Student: The target is myoglobin: MGLSDGEWQLVLNVWGKVEADIPSHGQEVLISLFKGHPETLEKFDKFKHLKSEDEMKASEELKKHGVTVLTALGGILKKKGHHEAELKPLAQSHATKHKIPVKYLEFISDAIVHVLQKKHPGDFGADAQGAMKKALELFRNDMAAKYKELGFQG

The starting design is a 63-residue minibinder: WSENAKFMGAMVLPSEITINNLKREKRNSSSRGYRRMLQEMIEGEEDFLEQYERIYEALLREQ

Folding the sequences together gives this model.
């Protein structure tokens, strides 16, 4: 079950807001994830010296990585569900090498929605929020379906 | 702890997508300087991928 044309339009319109300032959006996404899990930050060689939100905001390495994450996800969203070419090698690698449940992508999806609500109050309504979650869920579900074809739980 | 493992696992996918895109861009470029820049970006992202994977596995063992 995919998204309607109207839902895709909502997703891509919202993503246009992200692309207007990817570094800022990426920073906020990563900071929101790391603030909830400070013990995890201490395990990263590149980030374990960051002790405060102000230090995280000042980190070029964290900002660069946030750009990387959002650029990757944006590329998938722009396929509007036609992501078989991207999905196939990823599913094969994740199913055989990493064996990581793809449902964990929900954590990044929730962080993205939260950051968008914070940065665009009054301009990110319930319909757009739902459409964004559906788009990321579609990719996640297609990955899970490919996992089952390969004999892995997903 | 379970949320930490889920977070680390979730970050592997964006890293792999990025690595695949950078490798494709590198294959499509004949510029020596640009290819070197892309290779450095690939290696940096591979380091993140390895750290996400290592931390994920360690957190699973704590369960």
């Amino acid at each position: 079950m995919g998204l309607s044309d109207g839902e895709w339009q909502l997703v891509l319109n919202v993503w246009g807001k992200v692309e207007a300032d990817i570094p800022s959006h990426g920073q906020e996404v990563l900071i929101s994830l790391f603030k909830g899990h400070p013990e995890t930050l201490e395990k990263f060689d590149k980030f374990k010296h960051l002790k405060s939100e102000d230090e995280m905001k000042a980190s070029e390495e964290l900002k660069k990585h946030g750009v990387t994450v959002l650029t990757a996800l944006g590329g998938i969203l722009k396929k509007k569900g036609h992501h078989e070419a991207e999905l196939k090698p990823l599913a094969q690698s994740h199913a055989t090498k990493h064996k990581i449940p793809v449902k964990y992508l929900e954590f990044i999806s929730d962080a993205i929605v939260h950051v968008l609500q914070k940065k665009h109050p009054g301009d990110f309504g319930a319909d757009a929020q739902g459409a964004m979650k559906k788009a990321l869920e579609l990719f996640r579900n297609d990955m899970a379906a490919k996992y089952k074809e390969l004999g892995f739980q997903g | 702890w379970s949320e930490n493992a889920k977070f680390m696992g979730a970050m592997v996918l964006p890293s792999e997508i990025t690595i695949n895109n950078l490798k494709r861009e590198k294959r499509n470029s004949s510029s020596r300087g640009y290819r070197r820049m892309l290779q450095e970006m690939i290696e940096g992202e591979e380091d993140f991928l390895e750290q996400y994977e290592r931390i994920y596995e360690a957190l699973l063992r704590e369960q």

How does it sit?

Tutor: All structures and outcomes here are computed; none of these binders has been made or measured. Two helices form the interface. The first runs past myoglobin's His37, Ile108, His94 and Ala72, while the second lies against its Phe44, His65 and His98. Each variant is compared with the template, the best design so far.

Student: What happens with aspartate in place of the binder's Asn4?

Tutor: Asn4 hydrogen-bonds to myoglobin's His37, Glu39 and Thr40. The variant ranks about level, so the template stays. Aspartate keeps the bonds to His37 and Thr40, which may offset bringing a negative charge near Glu39.

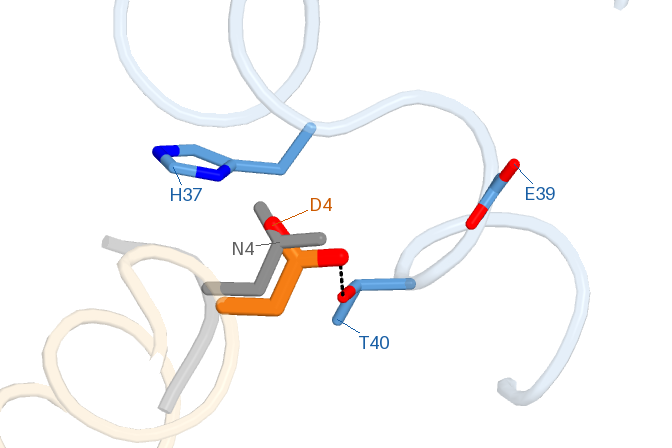
Aspartate (orange) in place of Asn4 (gray), with target residues His37, Glu39 and Thr40 in blue. Here and below, any dashes link polar atoms that lie close in one sampled model; the text counts only contacts that most of the models share.

Student: And tyrosine in place of Asn21?

Tutor: Asn21 has no lasting contact with the target. This variant ranks better and becomes the template. The ring rests on myoglobin's Ala72 and Gly75, whose small size probably leaves room for a broad side chain.

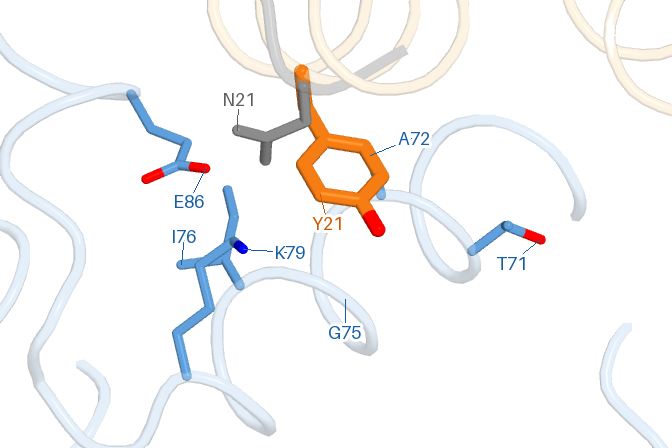
Tyrosine in place of Asn21 near target Ala72 and Gly75, with the old binder overlaid on the new pose.

Student: Aspartate in place of Glu16?

Tutor: Glu16 hydrogen-bonds to the target's His94. The variant scores far below the template. It has no reliable placement, so I can only infer that aspartate, one carbon shorter, cannot reach that histidine.

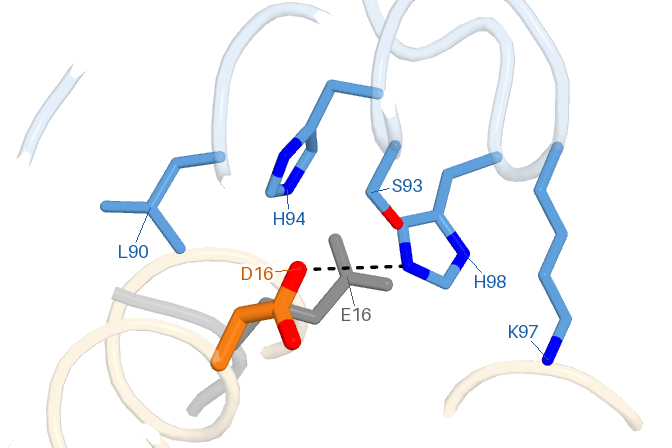
Aspartate in place of Glu16, with target Ser93, His94 and His98.

Student: What about methionine in place of Trp1?

Tutor: Trp1, at the binder's tip, touches myoglobin's Pro101 and Tyr104. Methionine comes out ahead and is carried forward. It keeps only Tyr104, so the contacts do not explain the gain.

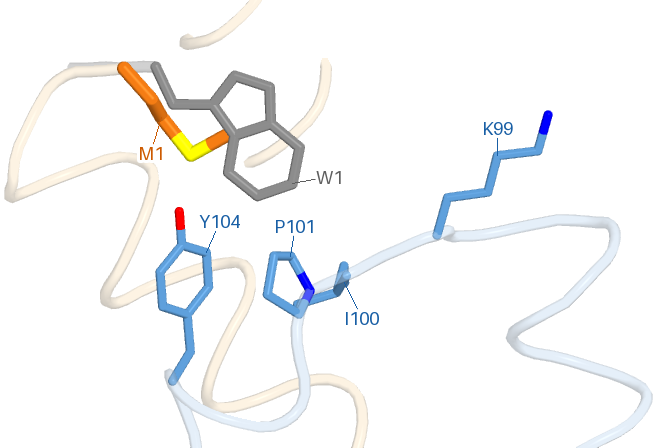
Methionine in place of Trp1, beside target Pro101 and Tyr104.

Student: Leucine in place of Asn4?

Tutor: In this template, Asn4 hydrogen-bonds to the target's Glu39 and leans on Thr40. The mutation is expected to hurt badly. Leucine touches both, but its side chain cannot hydrogen-bond, suggesting that this spot needs a polar partner.

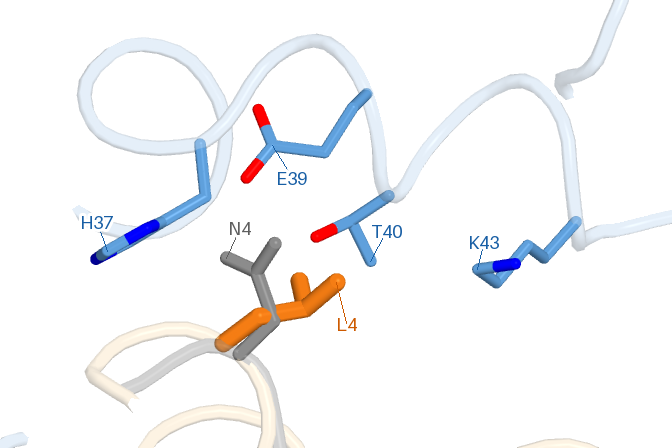
Leucine in place of Asn4, with target Glu39 and Thr40.

Student: How does leucine fare in place of Phe48?

Tutor: Phe48, on the second helix, lies against myoglobin's Phe47 and His65. Leucine ranks worse. It retains both and adds the target's Phe44 and Lys46, so a flat aromatic face may matter more than extra neighbors.

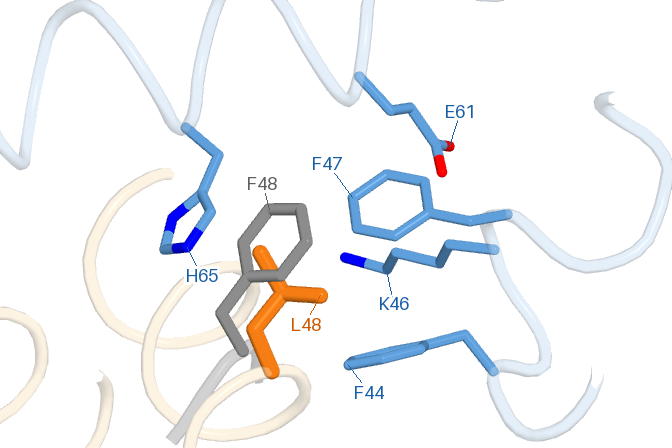
Leucine in place of Phe48, among target Phe44, Lys46, Phe47 and His65.

Student: And leucine in place of Tyr21?

Tutor: Tyr21 covers the target's Ala72 and Gly75. The variant comes out behind. Leucine keeps Ala72 but trades Gly75 for myoglobin's Ile76 and Glu86; its branched shape probably suits that shallow patch less well.

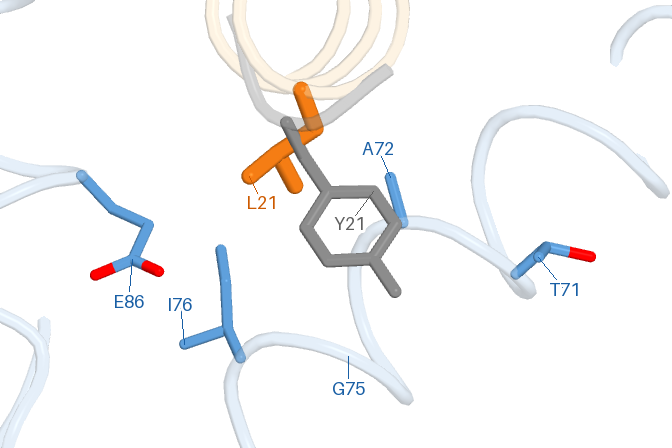
Leucine in place of Tyr21, with target Ala72, Gly75, Ile76 and Glu86.

Student: Aspartate in place of Leu13?

Tutor: Leu13 nestles against myoglobin's Leu105 and Met143. Aspartate ranks far worse. No dependable pose emerges, but burying a charge among those nonpolar side chains is likely to be costly.

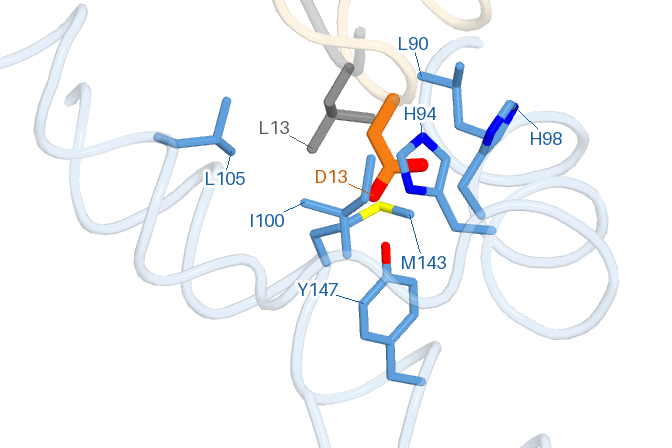
Aspartate in place of Leu13, overlaid on the earlier design's pose near target Leu105 and Met143.

Student: What does threonine do in place of Phe7?

Tutor: Phe7 sits among the target's Leu33, Phe34, His37 and Thr40. This variant underperforms severely in silico. Threonine still meets Phe34 and hydrogen-bonds to His37, but loses Leu33 and Thr40. It seems too small and polar for the pocket.

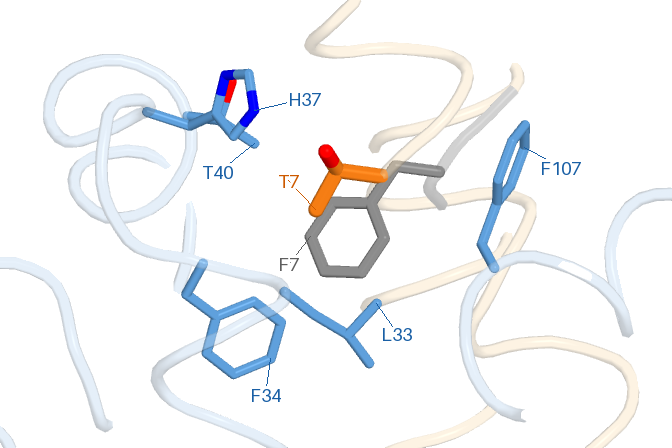
Threonine in place of Phe7, with target Leu33, Phe34, His37 and Thr40.

Student: Phenylalanine in place of Thr18?

Tutor: Thr18 contacts myoglobin's Thr68 and Ala72. The variant scores below the template. The ring meets the target's Thr68 and Thr71, while the binder's Tyr21 loses Ala72 and Gly75. Added bulk may displace that useful neighbor one helical turn away.

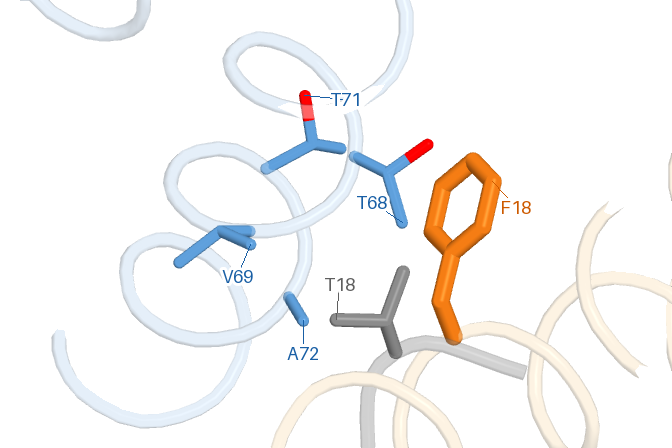
Phenylalanine in place of Thr18, beside target Thr68, Thr71 and Ala72.

Student: How about tyrosine in place of Phe7?

Tutor: Phe7 again starts against myoglobin's Leu33, Phe34, His37 and Thr40. Tyrosine comes out far behind. Only Leu33 and His37 remain in contact, perhaps because the pocket cannot accommodate a polar hydroxyl without shifting the ring.

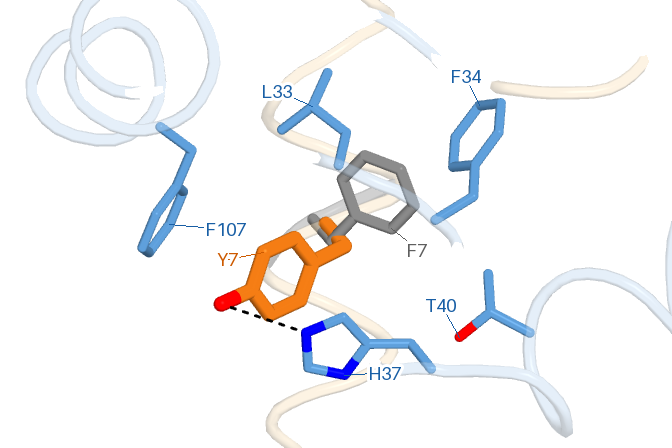
Tyrosine in place of Phe7, among target Leu33, Phe34, His37 and Thr40.

Student: Glutamate in place of Asn20?

Tutor: Asn20 hydrogen-bonds to the backbone of the target's Ala85 and touches Pro89. The ranking is essentially unchanged, and asparagine stays. Glutamate keeps only Pro89, which suggests that the backbone bond contributes little.

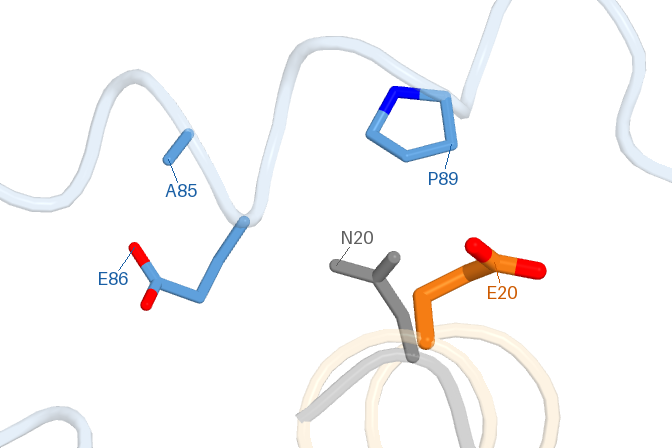
Glutamate in place of Asn20, near target Ala85, Glu86 and Pro89.

Student: And threonine in place of Ala10?

Tutor: Ala10 is tucked against myoglobin's Tyr104 and Phe107. The variant ranks far worse. Threonine keeps both and adds a hydrogen bond to the Tyr104 backbone, so the contacts offer no explanation. Its branched side chain may crowd the site or weaken the helix.

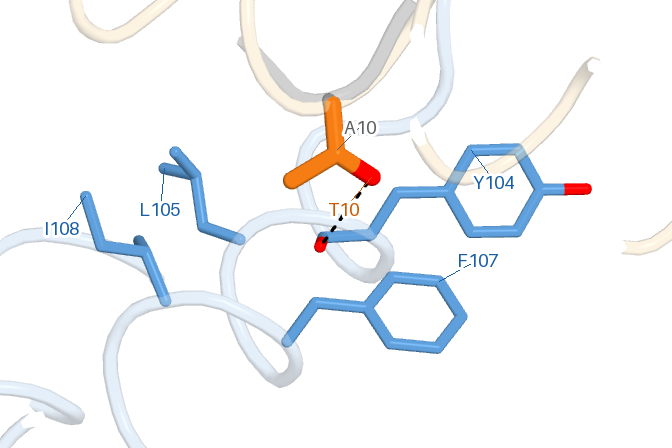
Threonine in place of Ala10, with target Tyr104 and Phe107.

Student: What about threonine in place of Leu13?

Tutor: Leu13's partners are the target's Leu105 and Met143. This mutation is expected to hurt greatly. Threonine keeps Leu105 and hydrogen-bonds to myoglobin's His94, but loses Met143. As with aspartate, a smaller polar residue seems a poor substitute for hydrophobic bulk.

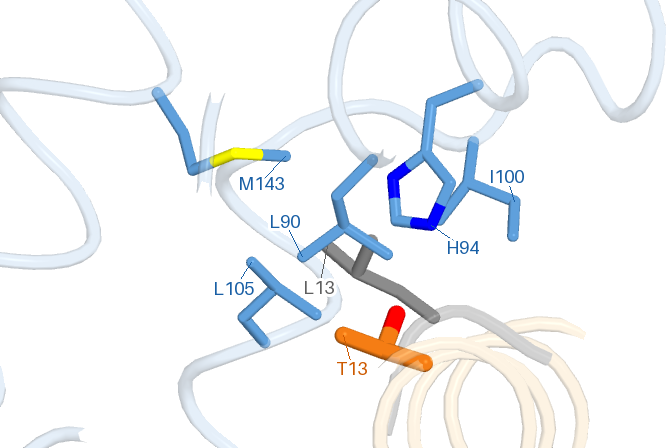
Threonine in place of Leu13, near target His94, Leu105 and Met143.

Student: How does aspartate in place of Asn4 fare on the current template?

Tutor: Here Asn4 bonds to myoglobin's Glu39 and touches Thr40. This time aspartate ranks worse. It again sits near the negative Glu39, but hydrogen-bonds only to the target's His37, merely touching Thr40. There may now be less to offset the repulsion.

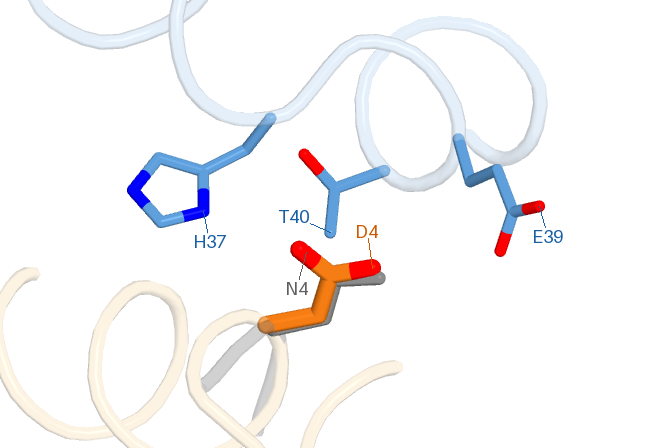
Aspartate in place of Asn4, with target His37, Glu39 and Thr40.

Student: Valine in place of Phe7?

Tutor: The ring spans the target's Leu33, Phe34, His37 and Thr40. Valine underperforms in silico. It reaches just Phe34 and His37, probably underfilling the pocket. Being nonpolar may explain why it costs less than threonine or tyrosine.

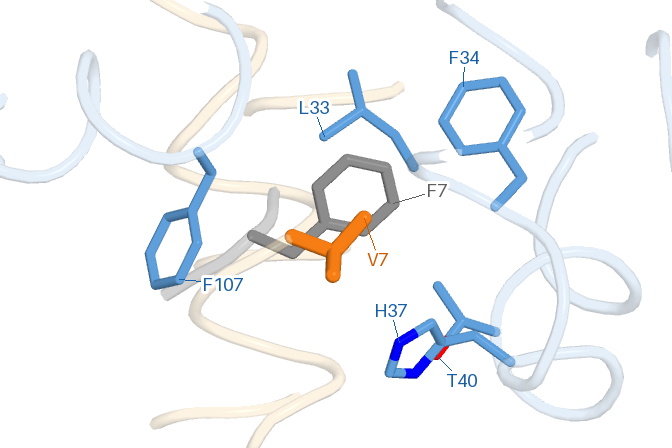
Valine in place of Phe7, beside target Leu33, Phe34, His37 and Thr40.

Student: Glutamine in place of Phe48?

Tutor: Phe48 rests on myoglobin's Phe47 and His65. The variant scores far below the template. Its placement is too uncertain to read contacts from. Taken with leucine, this suggests that the site needs a nonpolar residue and prefers a ring.

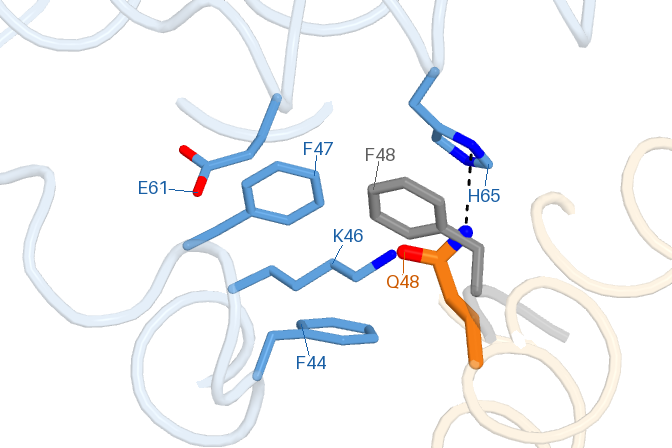
Glutamine in place of Phe48, with target Phe47 and His65.

Student: And leucine in place of Pro14?

Tutor: Pro14, midway along the first helix, touches the target's Leu105 and Ile108. Leucine comes out far ahead in the prediction and joins the template. It fits against myoglobin's Val69 and Ile108, while the binder's Ile17 picks up Leu105. Leucine probably fills this hydrophobic space better, and it supplies the backbone hydrogen-bond donor that proline lacks, which may steady the helix.

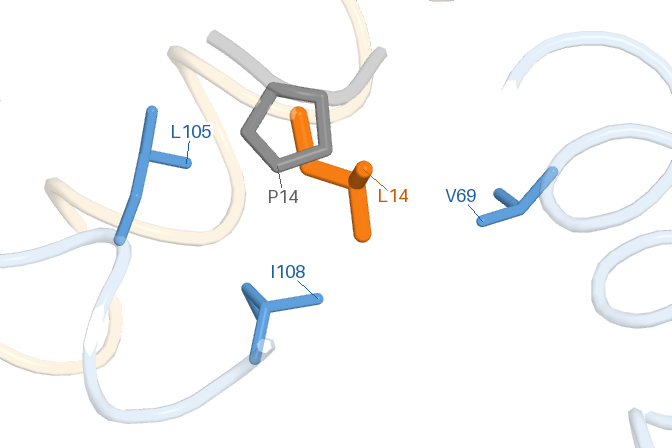
Leucine in place of Pro14, among target Val69, Leu105 and Ile108.

Student: Which design ranks best overall?

Tutor: The one carrying Met1, Leu14 and Tyr21: MSENAKFMGAMVLLSEITINYLKREKRNSSSRGYRRMLQEMIEGEEDFLEQYERIYEALLREQ

It ranks far better than the start, and its interface is predicted with confidence.

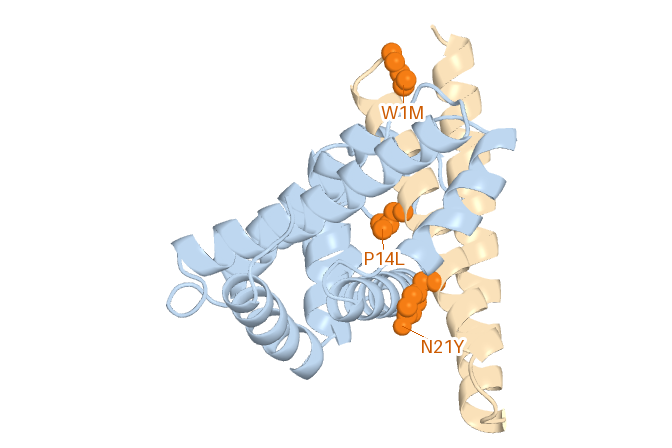
The final complex, with myoglobin pale blue, the binder pale orange and side chains that differ from the start as orange spheres.

Student: So what does this target want from a binder?

Tutor: The predictions favor a closely fitted nonpolar core on the binder: phenylalanine at 7 and 48, leucine at 13 and 14, and a small alanine at 10. Around it, they favor Glu16 reaching myoglobin's His94, a neutral Asn4 near its Glu39, and Tyr21 lying over its Ala72 and Gly75. Methionine is preferred to tryptophan at binder position 1, while position 20 tolerates glutamate.

They argue against polar side chains in that core, proline at 14, a shorter acid at 16, a bulky ring at 18, and leucine or a negative charge at 4. In these models, a new hydrogen bond does not make up for lost hydrophobic fit.